# Shaping a minibinder against a GNAT acetyltransferase

The starting design is a 92-residue minibinder that lays its first helix against a GNAT family acetyltransferase from Gammaproteobacteria, with further contacts from two other helices and its strands.

Target sequence: MNAQLYKEFKIIEKAFWSEICENNIRIGDHTHCFMTPMDAPIFNFIYLRQGATENSFQQASTLFISQKKEHILVLPESLLSEFDSIIKQEGYTGDGMTTAMYLNLSETIYPTYQNNPCDIILTNHDLKQWAHPLRTAFPVGDDGTIVNEYIRYHQKALDNNANILHYALLVNGNPVSSLTLTLHENLARFDDIGTDIAYQGNGYASHLITHVLEFCNEQGIERCFLDASADGLELYRKFGFKSLFNYLSFIKNA

Starting binder: MESEEEKRYKEALYAFLLRLFQSRRFGNGHKVKKVLENPENKKRFKDALRELVRTGEEQELTFPLDDGSELIITMRANGEKFYFTFEVKEPS

A model of the two together, with the target as the first chain:
Amino acid sequence: MNAQLYKEFKIIEKAFWSEICENNIRIGDHTHCFMTPMDAPIFNFIYLRQGATENSFQQASTLFISQKKEHILVLPESLLSEFDSIIKQEGYTGDGMTTAMYLNLSETIYPTYQNNPCDIILTNHDLKQWAHPLRTAFPVGDDGTIVNEYIRYHQKALDNNANILHYALLVNGNPVSSLTLTLHENLARFDDIGTDIAYQGNGYASHLITHVLEFCNEQGIERCFLDASADGLELYRKFGFKSLFNYLSFIKNA
Amino acid sequence: MESEEEKRYKEALYAFLLRLFQSRRFGNGHKVKKVLENPENKKRFKDALRELVRTGEEQELTFPLDDGSELIITMRANGEKFYFTFEVKEPS
Repeated sequence: MNAQLYKEFKIIEKAFWSEICENNIRIGDHTHCFMTPMDAPIFNFIYLRQGATENSFQQASTLFISQKKEHILVLPESLLSEFDSIIKQEGYTGDGMTTAMYLNLSETIYPTYQNNPCDIILTNHDLKQWAHPLRTAFPVGDDGTIVNEYIRYHQKALDNNANILHYALLVNGNPVSSLTLTLHENLARFDDIGTDIAYQGNGYASHLITHVLEFCNEQGIERCFLDASADGLELYRKFGFKSLFNYLSFIKNA
Repeated sequence: MESEEEKRYKEALYAFLLRLFQSRRFGNGHKVKKVLENPENKKRFKDALRELVRTGEEQELTFPLDDGSELIITMRANGEKFYFTFEVKEPS
């Protein structure tokens, strides 16, 4: 793994999560805890980085447990052999894998896509438009009540002058695709990329990503990062994003 | 007035949706979402969730994925709380 790219990934990742989470705590130099008042794992997590120890992990786990907070554990795949036994011993269950990706903006590939009529807007003054495509991702849920909590934390970050931009792509005035852009110095990070299932396959995600990458280039951004699920890998590769490393998540169930 | 069982089902569903939203970011949640878009799978899921609420007994559902692996959804109740795991089992 390229050490400079990994350093940059950590910087922009921390910039994002430090704005969204209310508390962040380092235990030693390499175990980071991100916490909210919510008793839900979405914003409560332990991040083990290169150099973390079993002792610092156990201290982090104890911190969340003592506060009765559900949380997840996240670590690079390369650390799994070191922590596998203690993770199982402490009652964590695997929850899957994510691929961290990066793009050198000078090497961006702009794929062709269906150029259907749409408008792209910055929605920092009305996050509901940005959040609407995310709500349609729940096939068995209610009206997106859970996404409203995510909006609340993003709004709090904006109230604190976080450098986070919330893009929405609109078709006939309806939000169909969204993207969260975090900026820090010459680095950028994408989060919450989603397209309404009824509008998928029409080039909207590619159009929005293209628009935001062009903006990043105009801002002098050198590198852009994101975390890709399996479903997103091929889309991001079309733009020239490359895999940096895989990381694993674990959840502690009672 | 809503029955106690129906209130508990809604609580279990809310807990599942929180878990799904988190897992879409760091884990297997995207696979769970895709599997449950199928109406027959959605019915199997809802029936299992109601059985969990009715009996308190752990439920396990297995769904084939396009690449030959299997998605395993495990549901548990422990006191007032509901817990869900989303594991992928590779083909032998």

On binder helix 1, Phe21 and Phe26 meet hydrophobic side chains, while Arg19 pairs with target Asp95 and Arg25 with target Asp191 and Asp192. All three helices gather around the target loop carrying Phe138, Pro139 and Val140. Every structure and outcome here is computed rather than measured.

## Helices 1 and 2 and the strands

What does Q22F+H30S do, given that Gln22 lies against target Pro41, Ile42 and Ile72, and His30 against target Ser229?

Predicted affinity is about the same, so the start remains the working design. Phe22 reaches target Trp17, Ile42, Phe43 and Tyr150, but binder Ser23 and Phe26 lose hydrogen bonds, and Ser30 makes only faint contact. Gains and losses may cancel.

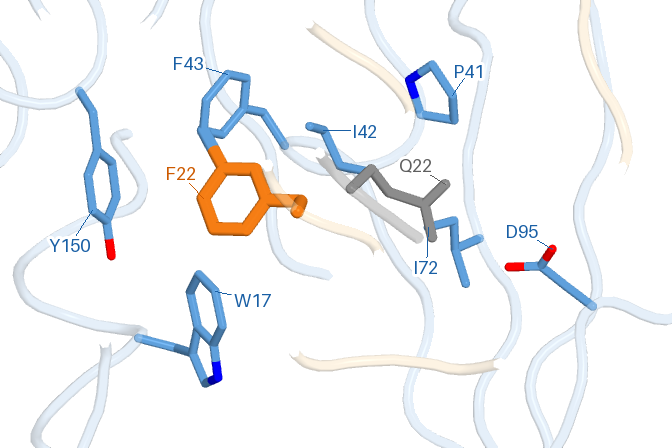
Q22F near target Trp17, Ile42, Phe43 and Tyr150, with the old side chain gray, the new one orange and target residues blue. Dashes in these pictures mark polar contacts in a single prediction; the description keeps to bonds found in a majority of the models.

On the strands, Asn78 grazes target Ala254 and Glu87 rests on target Thr93. How does N78V+E87H fare?

This candidate ranks about level and is set aside. Val78 settles against target Ala254 while His87 only skims target Gly94, plausibly trading one peripheral contact for another.

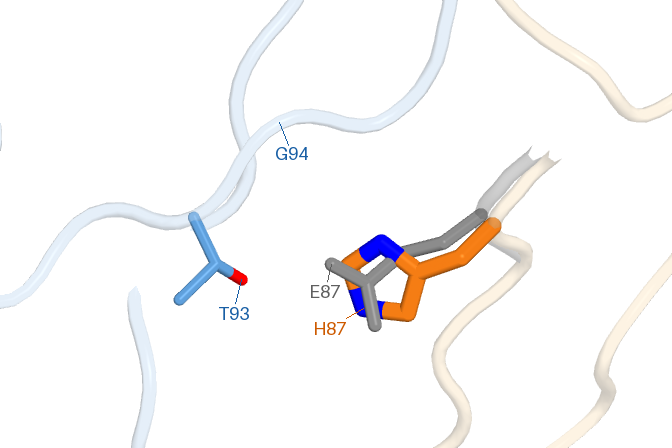
E87H beside target Thr93 and Gly94.

What follows from E37K+E87D, which reverses a helix 2 charge beside target Ile197 and shortens the side chain on target Thr93?

The modelled interface deteriorates. Lys37 still meets Ile197, but Asp87 loses Thr93. Histidine gave up that contact without a net penalty, so the charge reversal may matter, though neither change is isolated.

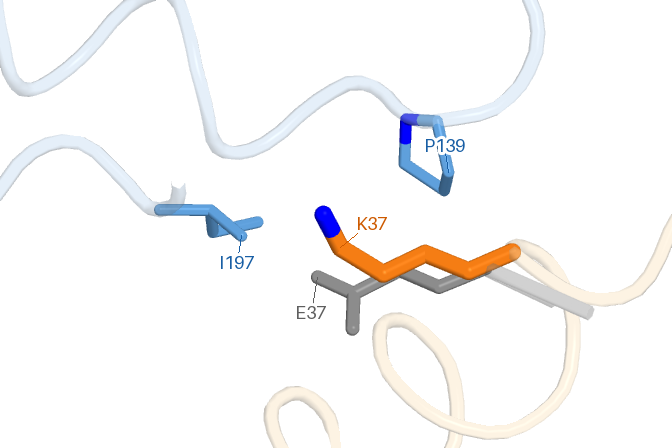
E37K with target Pro139 and Ile197.

Arg19 forms a salt bridge with target Asp95 and leans on target Ile251, while Glu37 meets target Ile197. What happens with R19E+E37K?

Predicted affinity is far lower, and the binder cannot be placed reliably. Glu19 would face Asp95 with a like charge, so repulsion is a reasonable inference, with Lys37 possibly adding to the cost.

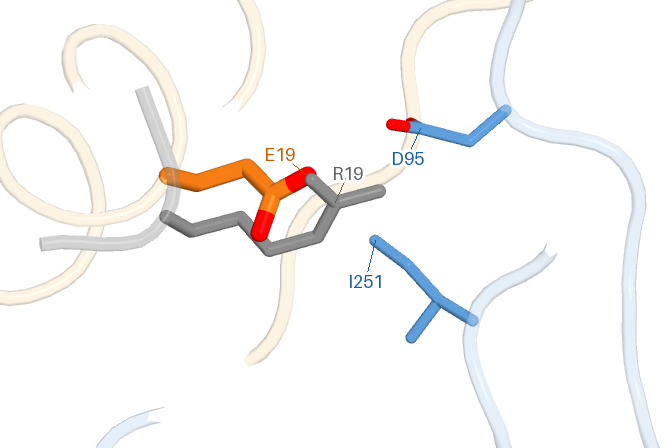
R19E with target Asp95 and Ile251.

How does F16V+F86V compare, when Phe16 contacts target Val140 and Phe86 only brushes target Gly94 and Asp95?

It ranks lower. Val16 scarcely reaches Val140, Val86 stays marginal, and binder Ser23 and Phe26 lose contacts. Removing two large rings may cost direct packing as well as internal support for helix 1.

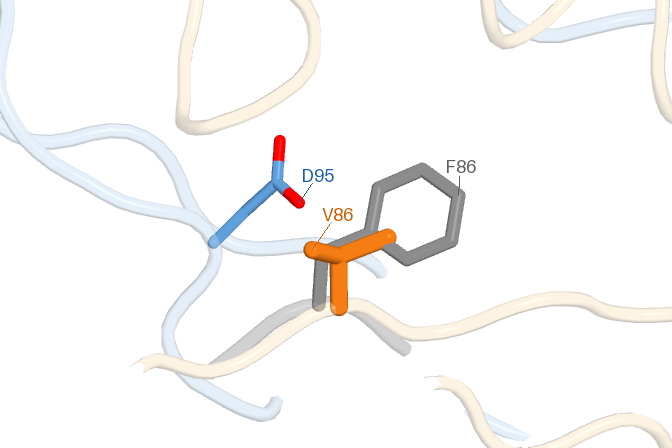
F86V near target Asp95.

What comes of R19E+H30S, altering the partner of target Asp95 and Ile251 together with the histidine on target Ser229?

The pair is expected to reduce affinity sharply, and no dependable bound arrangement emerges. H30S was tolerated alongside Q22F, whereas both candidates with Glu19 fall steeply, pointing to the reversed charge.

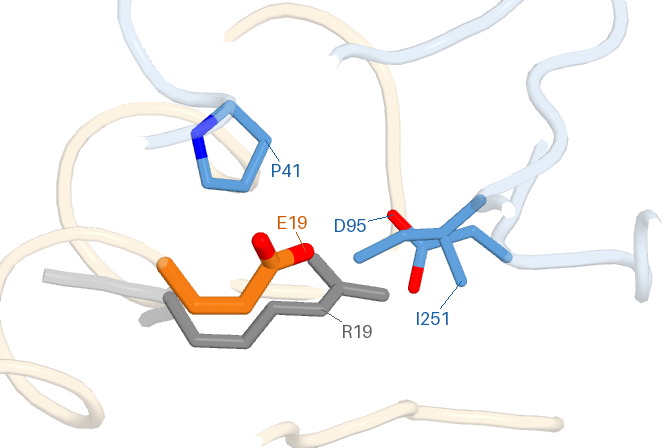
R19E with target Pro41, Asp95 and Ile251.

Leu18 touches target Ala40 and Ile146, and Asn28 hydrogen-bonds to the backbone of target Asp95 through both its backbone and its side chain. Where does L18Y+N28H rank?

It falls below the working design. Tyr18 adds target Ile42, but His28 keeps only the backbone-to-backbone bond, and binder Phe26 loses its bond to target Thr98. Asparagine's amide may fit this spot better than a ring, although tyrosine's bulk could also contribute.

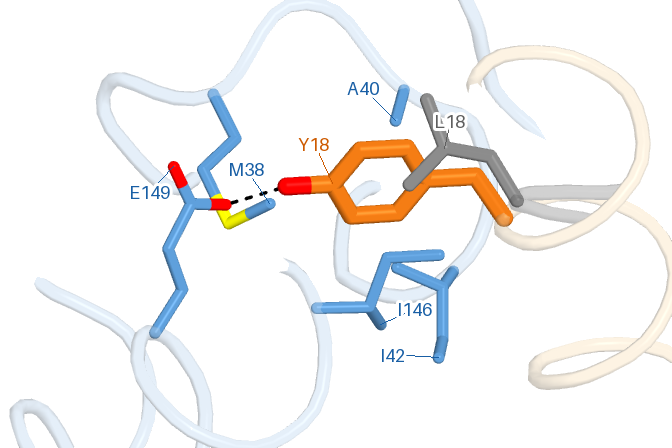
L18Y among target Ala40, Ile42 and Ile146.

What if R19N+E37R puts a neutral amide by target Asp95 and Ile251, and a positive charge by target Ile197?

Predicted affinity is lower. Arg37 maintains the Ile197 contact, while Asn19 loses the salt bridge and hardly reaches Ile251. The milder decline than with Glu19 fits losing an attraction without adding repulsion.

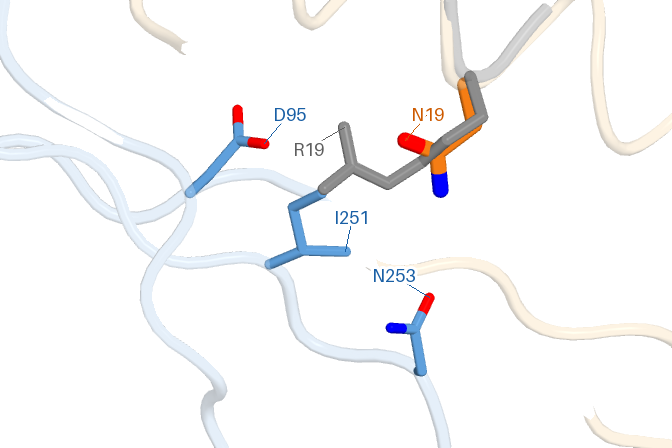
R19N with target Asp95, Ile251 and Asn253.

## The target's loops around Ile42 and Pro139

Lys42 on binder helix 3 bonds to the backbone of target Pro139 and touches target Val140, while Tyr83 meets target Ala254. What is the effect of K42Q+Y83F?

The ranking is essentially unchanged, and the start is still the working design. Gln42 gives up both interactions, while Phe83 adds target Glu70. Either the lysine contributes little or the added packing compensates.

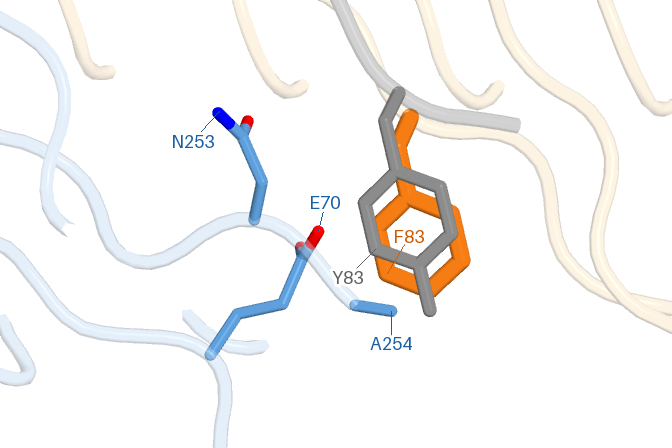
Y83F near target Glu70, Asn253 and Ala254.

Gln22 sits against target Pro41, Ile42 and Ile72, whereas Phe84 on strand 3 has no lasting target contact. How does Q22E+F84Y perform?

The modelled interface improves, and this becomes the working design. Glu22 retains Ile42, and Tyr84 lightly brushes target Glu70 and Ile251. These contacts do not explain the gain, and neither change can be credited alone.

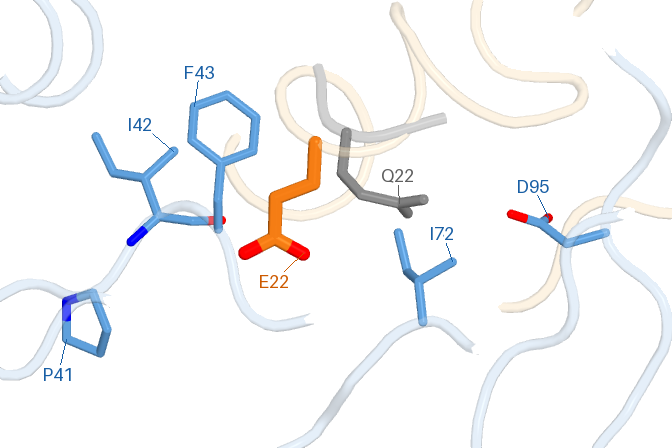
Q22E among target Pro41, Ile42, Phe43 and Ile72.

In this design, Leu17 rests on target Phe138, and Leu18 on target Ile42 and Ile146. What does making both polar with L17Q+L18K do?

It is expected to enhance affinity, and both changes carry forward. Gln17 keeps Phe138 and bonds to the backbone of target Gly141. Lys18 lies along target Pro41 and Ile42 and forms a salt bridge with target Glu70, while binder Glu22 gains a bond to the backbone of target Phe43. These long side chains probably preserve packing with their stems while their tips find polar partners.

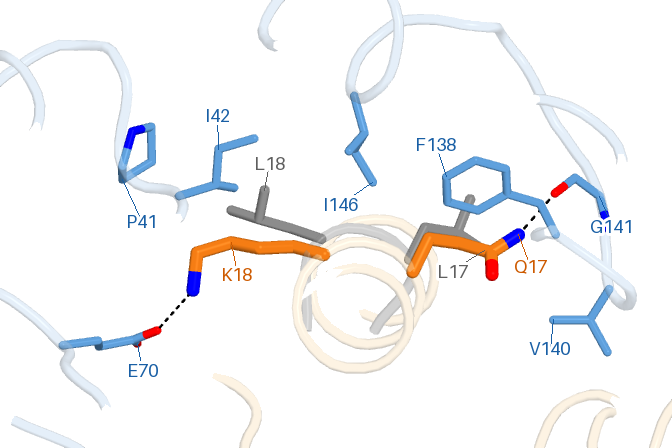
L17Q+L18K with target Pro41, Ile42, Glu70, Phe138 and Gly141.

## The end of helix 1 and its surroundings

Glu22 now touches target Ile42, Phe43 and Ile72, and Arg24 skims target Leu134 and Ala137. What results from E22V+R24K?

The candidate ranks lower. Lys24 sits against Ala137, but Val22 cannot make the side-chain hydrogen bond to Phe43, and binder Arg25 and Phe26 also lose that residue. Glu22 may help organize this patch, though Lys24 could share responsibility.

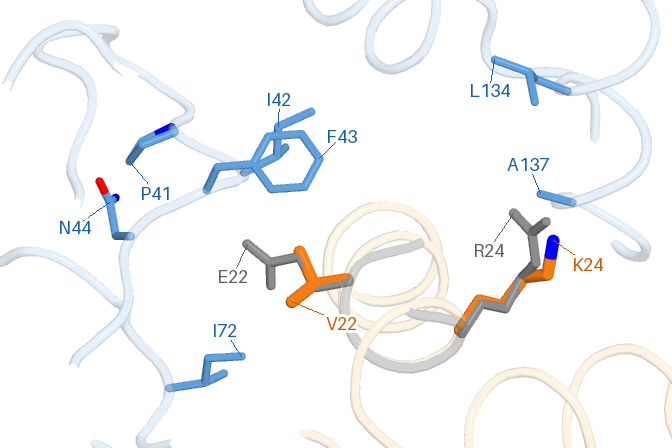
E22V+R24K with target Ile42, Phe43, Ile72, Leu134 and Ala137.

Phe26 nestles among target Trp17, Phe43, Phe45, Ile72 and Val74, its backbone bonded to target Thr98 and Ser249, while Arg19 pairs with target Asp95. How does R19L+F26M fare?

The modelled interface deteriorates severely. Leu19 makes no persistent contact, and Met26 meets just target Trp17 and Tyr247, without the backbone bonds. Losing the salt bridge and the ring's fit together probably accounts for the size of the drop.

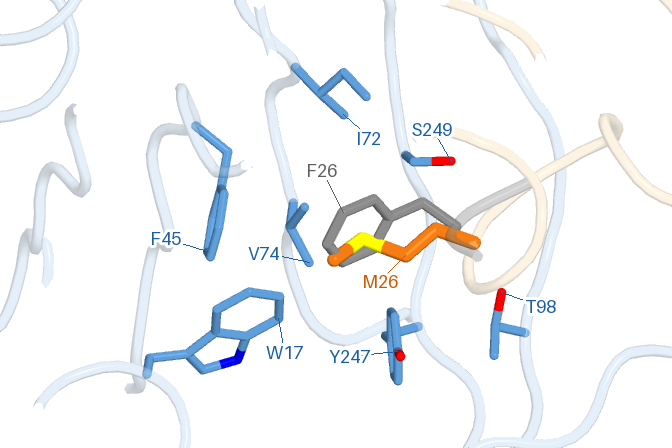
F26M among target Trp17, Phe45, Ile72, Val74 and Tyr247.

His30 contacts target Ser229, and Glu60 on strand 1 has no regular target partner. What does H30I+E60T bring?

Predicted affinity is higher, and the working design takes both changes. Ile30 only grazes target Ser229 and Asp231, and Thr60 stays uninvolved, so the contacts offer no clear reason. An effect on the binder's own fold or charge is possible.

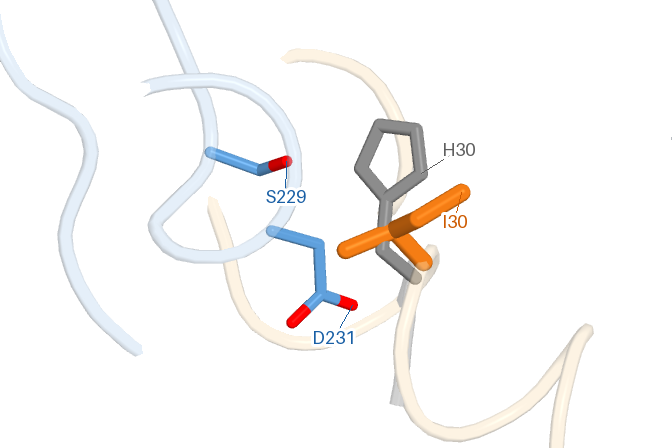
H30I beside target Ser229 and Asp231.

Leu13 touches target Val140, while Arg25 lies against target Trp17 and Phe43 and pairs with target Asp191, close to target Arg189. What happens with L13R+R25L?

This candidate ranks far lower. Arg13 bonds to the backbone of Val140. Leu25 keeps the aromatic contacts but loses the salt bridge, and binder Glu22 loses its bond to Phe43. Pairing with Asp191 likely outweighs any repulsion from Arg189, although Arg13 is not tested separately.

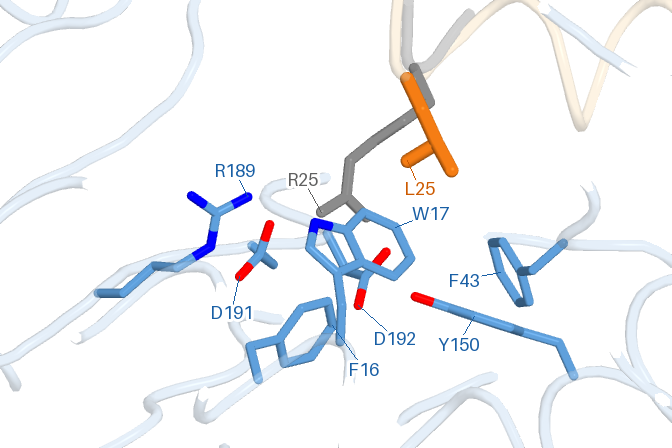
R25L with target Trp17, Phe43, Arg189 and Asp191.

## The whole interface

The best design carries L17Q+L18K+Q22E+H30I+E60T+F84Y. It ranks far higher than the start, and its interface is predicted with confidence.

Final binder: MESEEEKRYKEALYAFQKRLFESRRFGNGIKVKKVLENPENKKRFKDALRELVRTGEEQTLTFPLDDGSELIITMRANGEKFYYTFEVKEPS

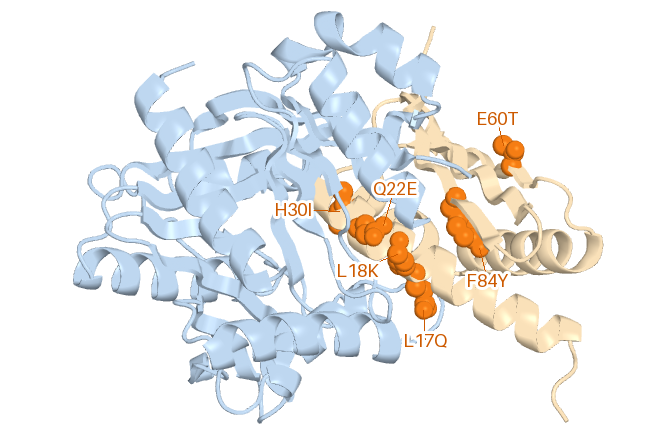
The final complex, with the target pale blue, the binder pale orange and side chains that differ from the start as orange spheres.

The predictions favor a helix 1 that combines charge pairing with aromatic packing. Binder Arg19 and Arg25 reach target Asp95 and Asp191, while Phe26 fills the hydrophobic patch around target Trp17. Phe21, never varied, lies among target Phe43, Phe138, Ile146 and Tyr150.

Long polar side chains are favored at binder positions 17, 18 and 22, with Lys18 reaching target Glu70 and Glu22 the backbone of target Phe43. The predictions also support keeping Asn28 against target Asp95. Ile30, Thr60 and Tyr84 accompany gains without a clear structural explanation.

Since all changes come in pairs, single-residue lessons remain inferences. The predictions argue most strongly against an acid at binder position 19, followed by aliphatic replacements for Arg19, Arg25 or Phe26. More tentatively, they disfavor valine at 22, a positive charge at 37, and shrinking the rings at 16 and 86.